The target was a bacterial cold-shock protein.

Target sequence: MSGRFLTNSRRTGCVSIEPRGSEREEDRTLKERGLVKWFNAAKGYGFIQRDTGEDVFVHFTAIEMSGYRSLDEGTEVEYMLYQGPKGLLARDVIPAAVAVGD

Starting nanobody, numbered sequentially along the chain: EVQLVESGGGLVQPGGSLRLSCAASGRTDSINIEAWYRQAPGKGRELVAGIIFYIVIEYADSVKGRFTISRDNAKNTLYLQMNSLRPEDTAVYYCAAGRLDSSRIDLDDESMFSYWGQGTLVTVSS

Co-folded model of the target and the binder:
């Protein structure tokens, strides 16, 4: 049926896992995981270390959370990797501990 | 090797303005931190302003609101616009550049910077 057309308020509990479309959208938002090497909350920047060993610069404006934006050293984060002219940069950073726990 | 050449220093009256330039040449693609330092007569060298990754700008408290650091990426040139100059701004001004060690960032630490210019004198006097 056309439950997709009625989704906002009427689409109730229908498990809409359809093969079409879902993989494409998730593939477009591919993110990496890495560990916060350090983050200076007072200055609002730090580094994330990739699994491959490279360091990725993170500025607090790239952190997606409400309230004061900071990261805890040694925690796992998810982020979008960008190749900047002066090195690797992170965007859309969220703590992976919220998603996976520990 | 990276070479840094400062220019634009001179004598100016209190309240005046100057713009310093620092032209970088050589293997600058590895450089991702840049700063202006100054050394007044009889004093140690101190940070004035710096840029990290072309993104984050830091200023010494004594110059906030009066000085502006910027760069021209096409010319690979760092600038310091100095307004509302005071006698205590009298110093030799140095351009500094380095490759960031991701273990820490501290622009007040001179050891963060591998390359230094020869300096340009700014004198603020009536």
């Amino acid at each position: 049926m056309s439950g997709r057309f009625l989704t906002n308020s009427r689409r109730t509990g229908c498990v809409s896992i359809e093969p079409r479309g879902s993989e494409r959208e998730e593939d477009r938002t591919l993110k990496e995981r890495g560990l916060v090497k350090w983050f200076n909350a007072a200055k609002g920047y730090g580094f994330i270390q990739r699994d491959t060993g490279e360091d990725v610069f993170v500025h607090f404006t790239a952190i997606e959370m409400s309230g004061y934006r900071s990261l805890d050293e040694g925690t796992e984060v998810e982020y979008m990797l960008y190749q900047g002219p002066k090195g690797l940069l992170a965007r859309d950073v969220i703590p992976a501990a919220v998603a996976v726990g520990d | 090797e990276v070479q840094l050449v400062e220019s634009g220093g001179g004598l100016v009256q209190p309240g005046g303005s100057l713009r310093l330039s620092c032209a970088a040449s050589g293997r600058t693609d590895s450089i991702n931190i840049e700063a202006w330092y100054r050394q007044a007569p009889g004093k140690g060298r101190e940070l004035v302003a710096g840029i990290i990754f072309y993104i984050v700008i830091e200023y010494a408290d004594s110059v906030k609101g009066r000085f502006t650091i910027s760069r021209d990426n096409a010319k690979n040139t760092l600038y310091l616009q100095m307004n509302s100059l005071r006698p205590e701004d009298t110093a030799v001004y140095y351009c500094a550049a380095g490759r960031l060690d991701s273990s820490r960032i501290d622009l007040d630490d001179e050891s963060m910077f591998s390359y230094w210019g020869q300096g340009t004198l700014v004198t603020v006097s009536s």

All structures and binding outcomes described here were computed rather than measured.

## Variant 1: N32→D, Y54→Q, S103→G

In the starting binder, N32 and Y54 lay against target K86, with Y54 also hydrogen-bonded to it, while S103 made a backbone hydrogen bond to target W38. With all three mutated, predicted binding was weaker. No reliable pose emerged, and the loss could not be assigned to one mutation. The starting design remained the parent.

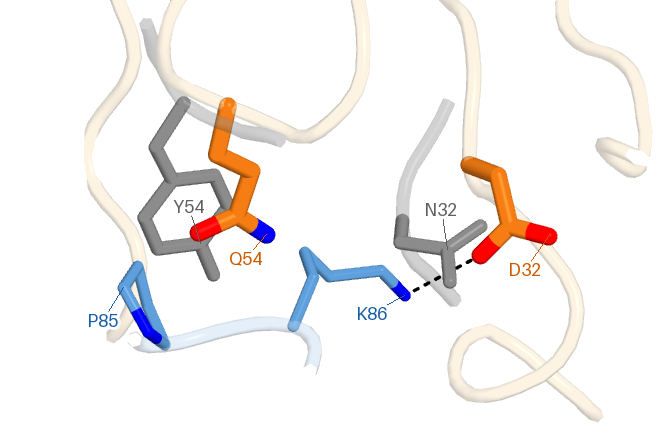
Y54→Q and N32→D near target P85 and K86, with old side chains gray, new ones orange and target residues blue. The close-ups each come from a single predicted structure, whose polar contacts are dashed; the discussion ignores those that don't recur across predictions.

## Variant 2: Y54→W, E58→D, I105→V

Binder Y54 engaged target K86, E58 bonded to target K43 and Y45, and I105 touched the target aromatics W38, Y45, F47 and F57. Predicted binding was essentially unchanged, and the parent was kept. W54 packed against target P85 and K86, D58 retained only the K43 salt bridge, and V105 reached only W38. New packing, including binder F53 against target F47, may have offset the losses.

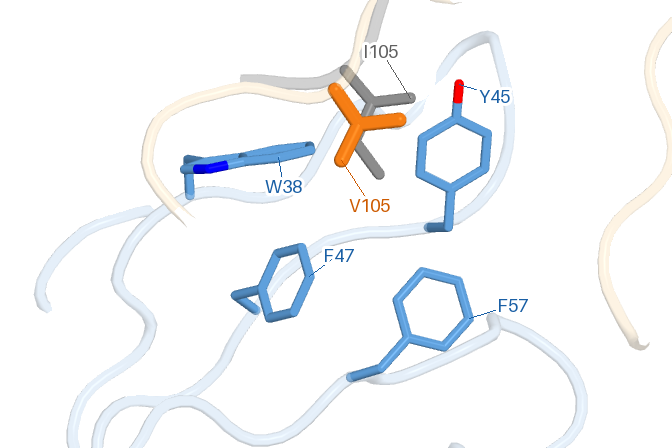
I105→V beside target W38, Y45, F47 and F57.

## Variant 3: I31→V

I31, in CDR1, made a backbone hydrogen bond to target K86. Shortening it to valine was predicted to be harmless, but was not carried forward. The bond persisted, as expected of an interaction that needs no particular side chain.

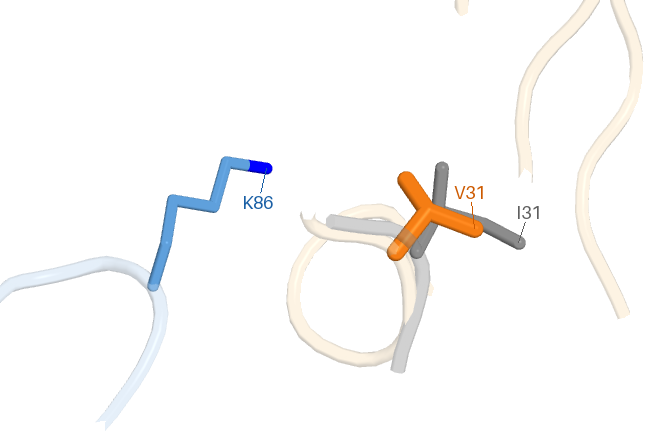
I31→V beside target K86.

## Variant 4: S102→L

S102, in CDR3, hydrogen-bonded to target K37 and D55, made a backbone bond to W38, and rested against F47 and D55. Leucine lowered predicted affinity. The complex could not be modelled with confidence, but leucine lacks the hydroxyl and was probably too bulky for this spot.

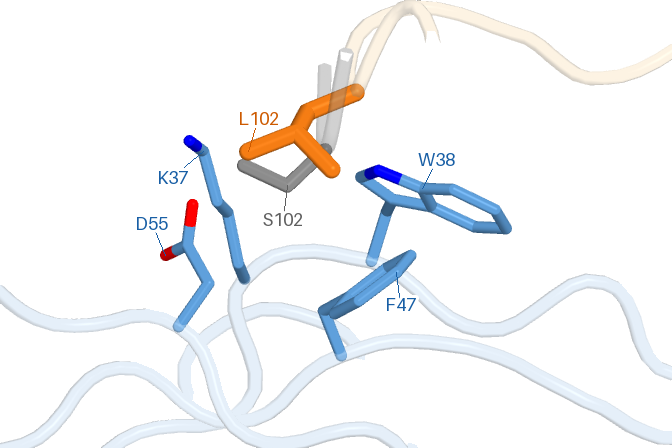
S102→L among target K37, W38, F47 and D55.

## Variant 5: F53→M

The ring of F53, in CDR2, lay against target F57, K86, G87 and L89. Methionine was predicted to strengthen binding, and this variant became the parent. M53 kept all but the L89 contact, while binder I55 gained packing against target F57, and binder E58 against target K43. A flexible nonpolar chain may have let the neighboring residues settle more closely.

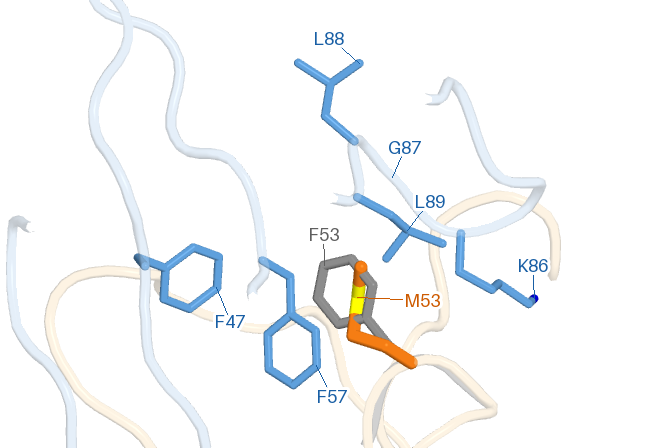
F53→M with target F57, K86, G87 and L89.

## Variant 6: M53→H

Histidine replaced binder M53, which touched target F57, K86 and G87. Predicted binding was reduced, so methionine stayed. H53 exchanged the K86 contact for one with target L89, and binder I55 lost its packing against F57. A rigid, more polar ring probably suited this surface less well.

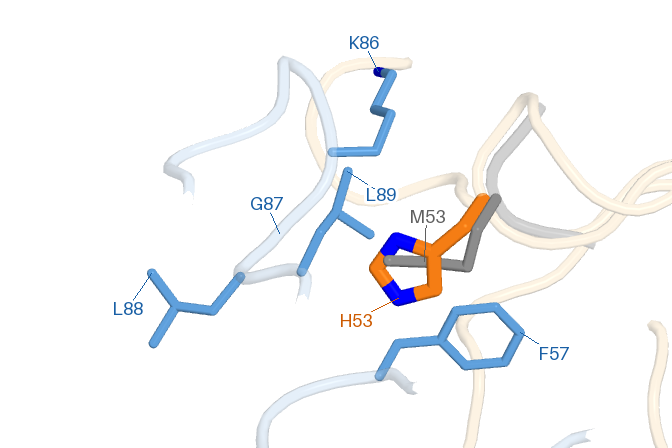
M53→H with target F57, K86, G87 and L89.

## Variant 7: L100→W

L100, in CDR3, rested on target F47. With tryptophan in its place, predicted binding was far weaker. There was no dependable pose to inspect, though the large indole plausibly did not fit the space that leucine occupied.

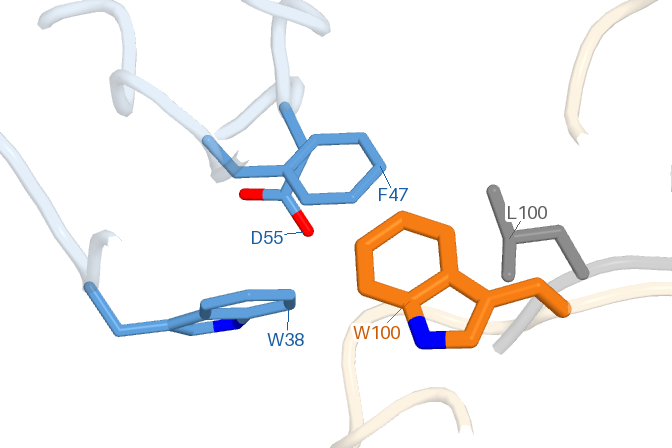
L100→W near target W38, F47 and D55.

## Variant 8: D29→E

D29, in CDR1, only grazed target K86. Lengthening it to glutamate left predicted affinity about the same, and the parent stood. E29 was equally peripheral, suggesting that the extra reach brought its charge no useful partner.

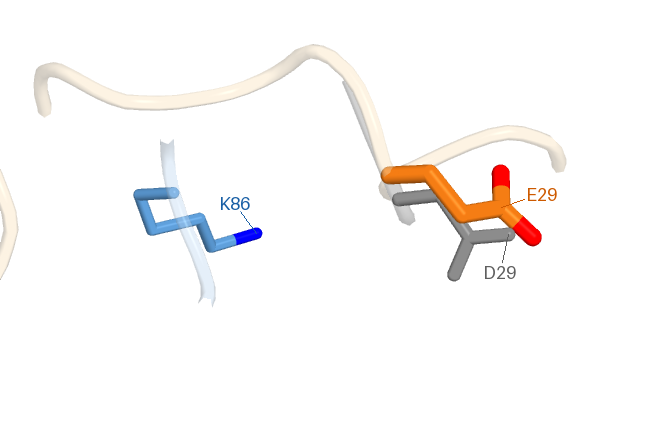
D29→E near target K86.

## Variant 9: M53→W, L100→I, S102→F

Binder M53 met target F57, K86 and G87, L100 met F47, and S102 bonded to K37, W38 and D55. Together, the mutations were predicted to be very harmful, and no convincing pose was found. Crowding by the new aromatic rings was a likely cause, although the individual effects could not be separated.

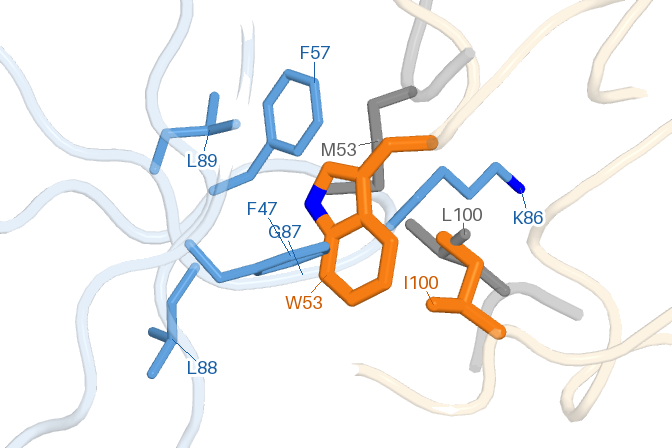
M53→W and L100→I near target F47, F57, K86 and G87.

## Variant 10: S102→G

Glycine removed the binder side chain that hydrogen-bonded to target K37 and D55 and touched F47. Predicted binding was greatly improved, making this the new parent. G102 formed backbone hydrogen bonds to target K37 and W38, and binder R104 now lay against W38 and formed a salt bridge with target E73. Glycine's small size and conformational freedom probably let CDR3 seat itself in a way that outweighed the lost serine contacts.

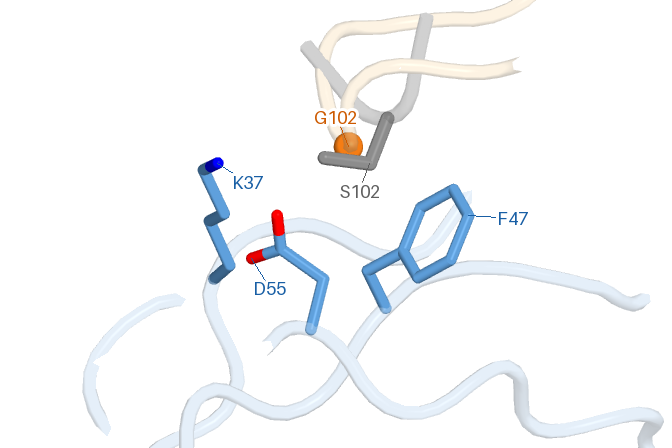
S102→G beside target K37, F47 and D55.

## Variant 11: T28→I, S103→F, I105→L

Binder T28 and S103 made backbone hydrogen bonds to target K86 and W38, respectively, and I105 touched target W38, Y45 and F47. The variant had much lower predicted affinity. Those bonds survived, F103 reached target K37, and L105 traded F47 for F57 while adding a backbone bond to Y45. Binder V56, however, lost contact with Y45, and the salt bridge to target K43 passed from binder E58 to D106. The altered CDR3 may have displaced CDR2, but no single mutation could be blamed.

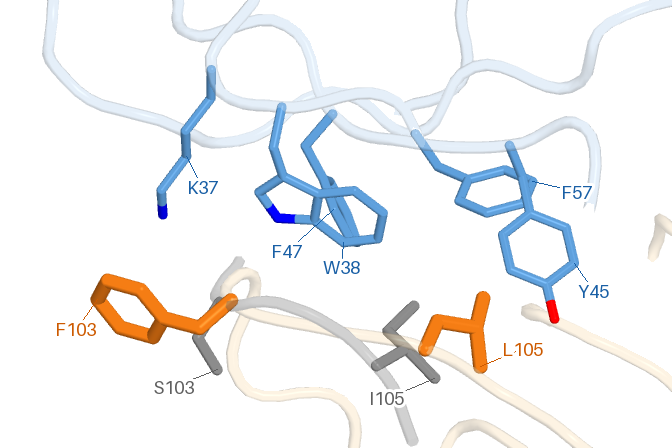
I105→L and S103→F with target K37, W38, Y45, F47 and F57.

## Variant 12: I31→D, G102→D, R104→L

In the parent, I31 brushed target K86, G102 bonded to target K37 and W38, and R104 engaged target W38 and E73. The combination was predicted to weaken binding severely. D31 made a backbone bond to K86, and D102 paired with K37 but sat close to the like-charged target D55. L104 lost the arginine's contacts, and binder S103 lost its bond to W38. Both repulsion and a loosened hold on W38 probably contributed.

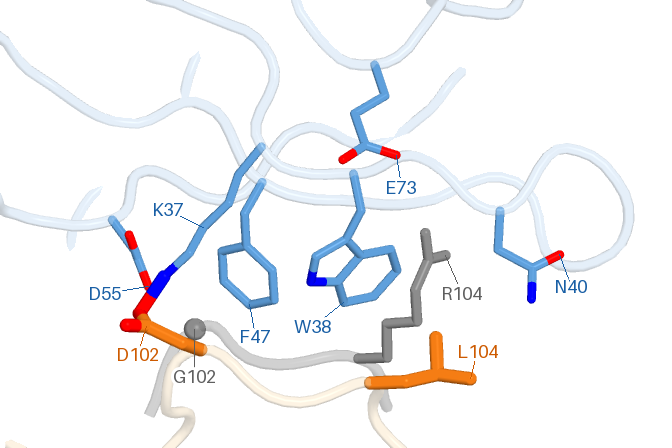
G102→D and R104→L with target K37, W38, N40, D55 and E73.

## Variant 13: N32→S, D101→Y, S103→E

Binder N32 hydrogen-bonded to the backbone of target K86, D101 skirted target K37 and D55, and S103 made a backbone bond to target W38. Predicted binding was weaker after the mutations. Y101 remained marginal and E103 kept the backbone bond, while S32 hardly reached K86. Loss of the asparagine's bond was one possible cause, though it was not tested alone.

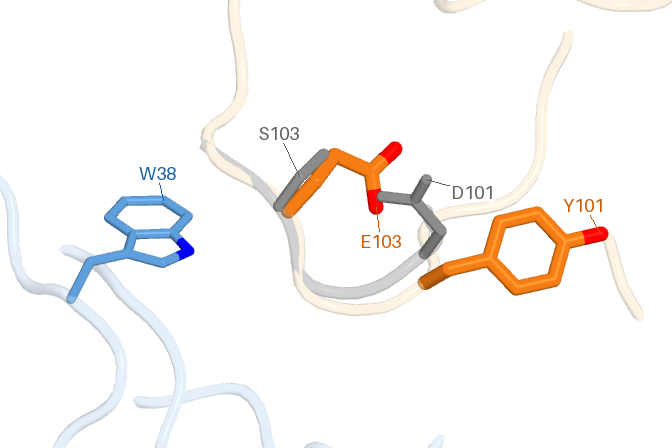
S103→E and D101→Y with target W38.

## Variant 14: L100→V

Binder L100, still resting on target F47, was shortened to valine. The mutation was predicted to be harmful. V100 scarcely reached the ring, and binder N32 lost its hydrogen bond to target K86. Taken with the tryptophan variant, this suggested that leucine was long enough to meet F47 without crowding it.

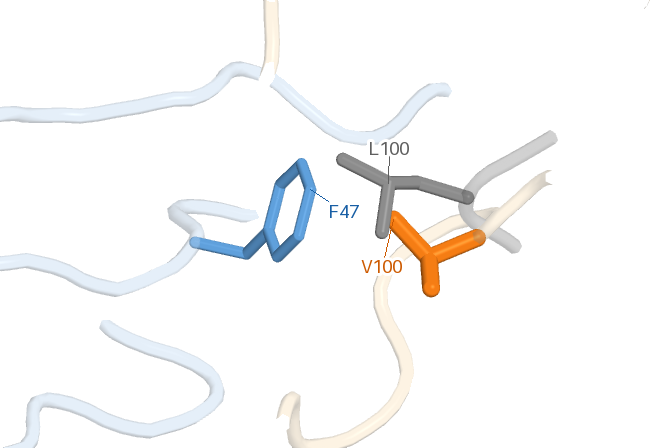
L100→V beside target F47.

## Variant 15: I31→E, Y54→D, D101→N

Binder I31 lightly touched target K86, Y54 packed against and hydrogen-bonded to that lysine, and D101 lay at the fringe of target K37 and D55. Predicted affinity was higher, and all three mutations passed into the parent. E31 made a backbone bond to K86 as binder T28 lost its own, and binder N32 and M53 packed against the lysine. D54 made little direct contact, but the added negative charge around K86 may have been favorable.

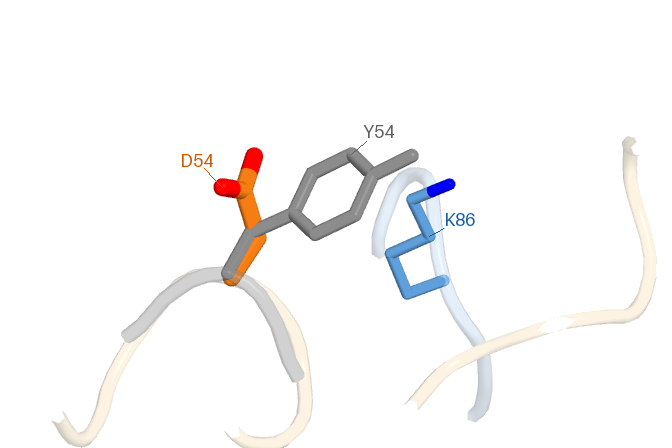
Y54→D beside target K86.

## Variant 16: N101→D

Binder N101, in only glancing contact with target K37 and D55, was returned to aspartate. Predicted binding was effectively unchanged, and the parent kept asparagine. D101 was just as marginal, which implied that the preceding gain came from I31→E, Y54→D or both.

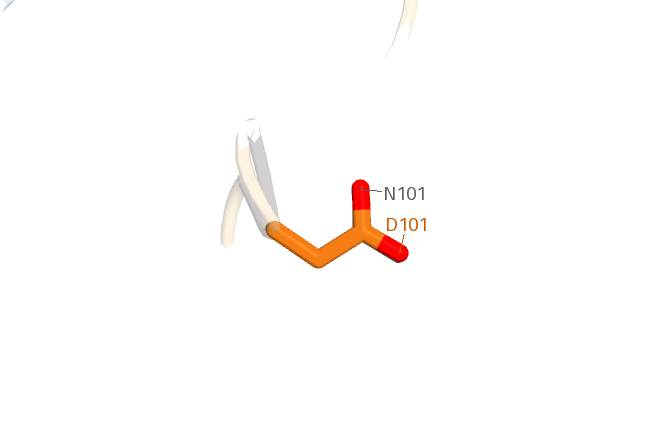
N101→D, with no target residue close enough to be drawn.

## Variant 17: G102→E

G102 of the parent made a backbone hydrogen bond to target W38. Glutamate sharply reduced predicted binding. E102 lay against W38 without that bond, while binder S103 lost its own bond to W38 and R104 its packing there. The side chain apparently pushed the loop off the tryptophan, consistent with the poor showing of other large residues at this position.

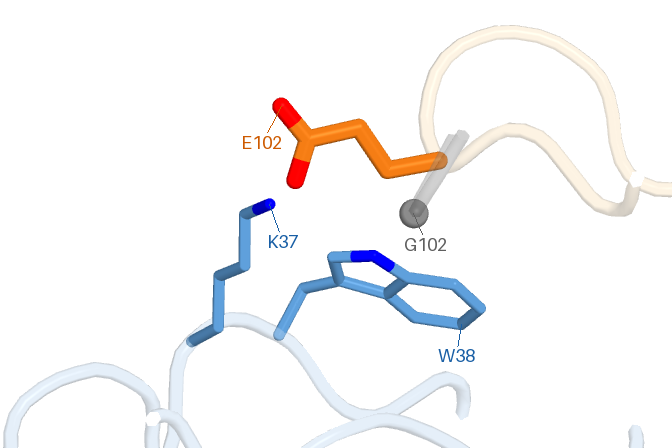
G102→E near target K37 and W38, with the old binder laid onto the new pose.

## Variant 18: I52→V

I52, in CDR2, spanned target Y45 and F57. Although valine is only one carbon smaller, predicted binding was far weaker. V52 touched F57 but no longer Y45, suggesting that the full length of isoleucine was needed to fill the space against both rings.

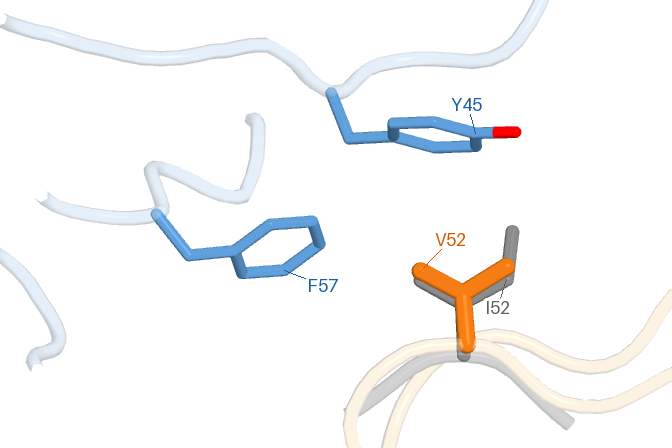
I52→V beside target Y45 and F57.

## What the target favors

The best design was variant 15, which carried I31→E, F53→M, Y54→D, D101→N and S102→G. Its predicted binding was far stronger than that of the starting nanobody, and its interface was modelled with confidence.

Final sequence: EVQLVESGGGLVQPGGSLRLSCAASGRTDSENIEAWYRQAPGKGRELVAGIIMDIVIEYADSVKGRFTISRDNAKNTLYLQMNSLRPEDTAVYYCAAGRLNGSRIDLDDESMFSYWGQGTLVTVSS

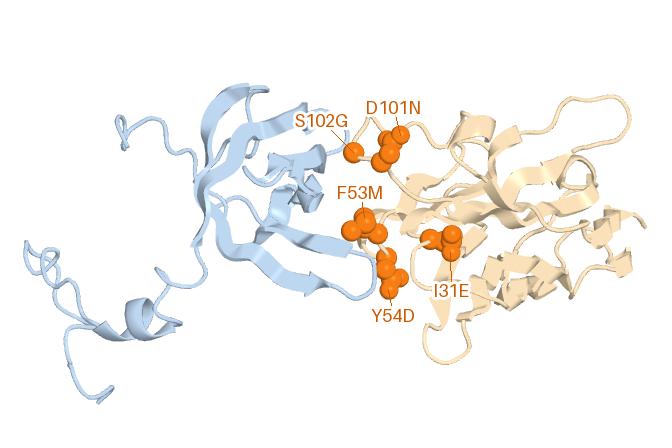
The whole final complex, with the target pale blue, the binder pale orange and the side chains that differ from the start as orange spheres.

The predictions favored closely fitted nonpolar side chains on the target's aromatic strands: binder I52 against Y45 and F57, M53 against F57, and L100 against F47. Binder I55, V56 and I105 completed this patch. At target W38, they favored glycine at binder position 102, backbone hydrogen bonds from G102 and S103, and an arginine at 104 that also reached target E73.

Polar residues suited the margins. Binder E58 paired with target K43 and Y45, while N32 and an acidic residue at 31, 54 or both suited the loop carrying target K86. Binder positions 29 and 101 tolerated conservative changes.

The predictions argued against shortening binder I52 or L100, placing tryptophan at 100 or a ring at 53, and putting a bulky or acidic side chain at 102.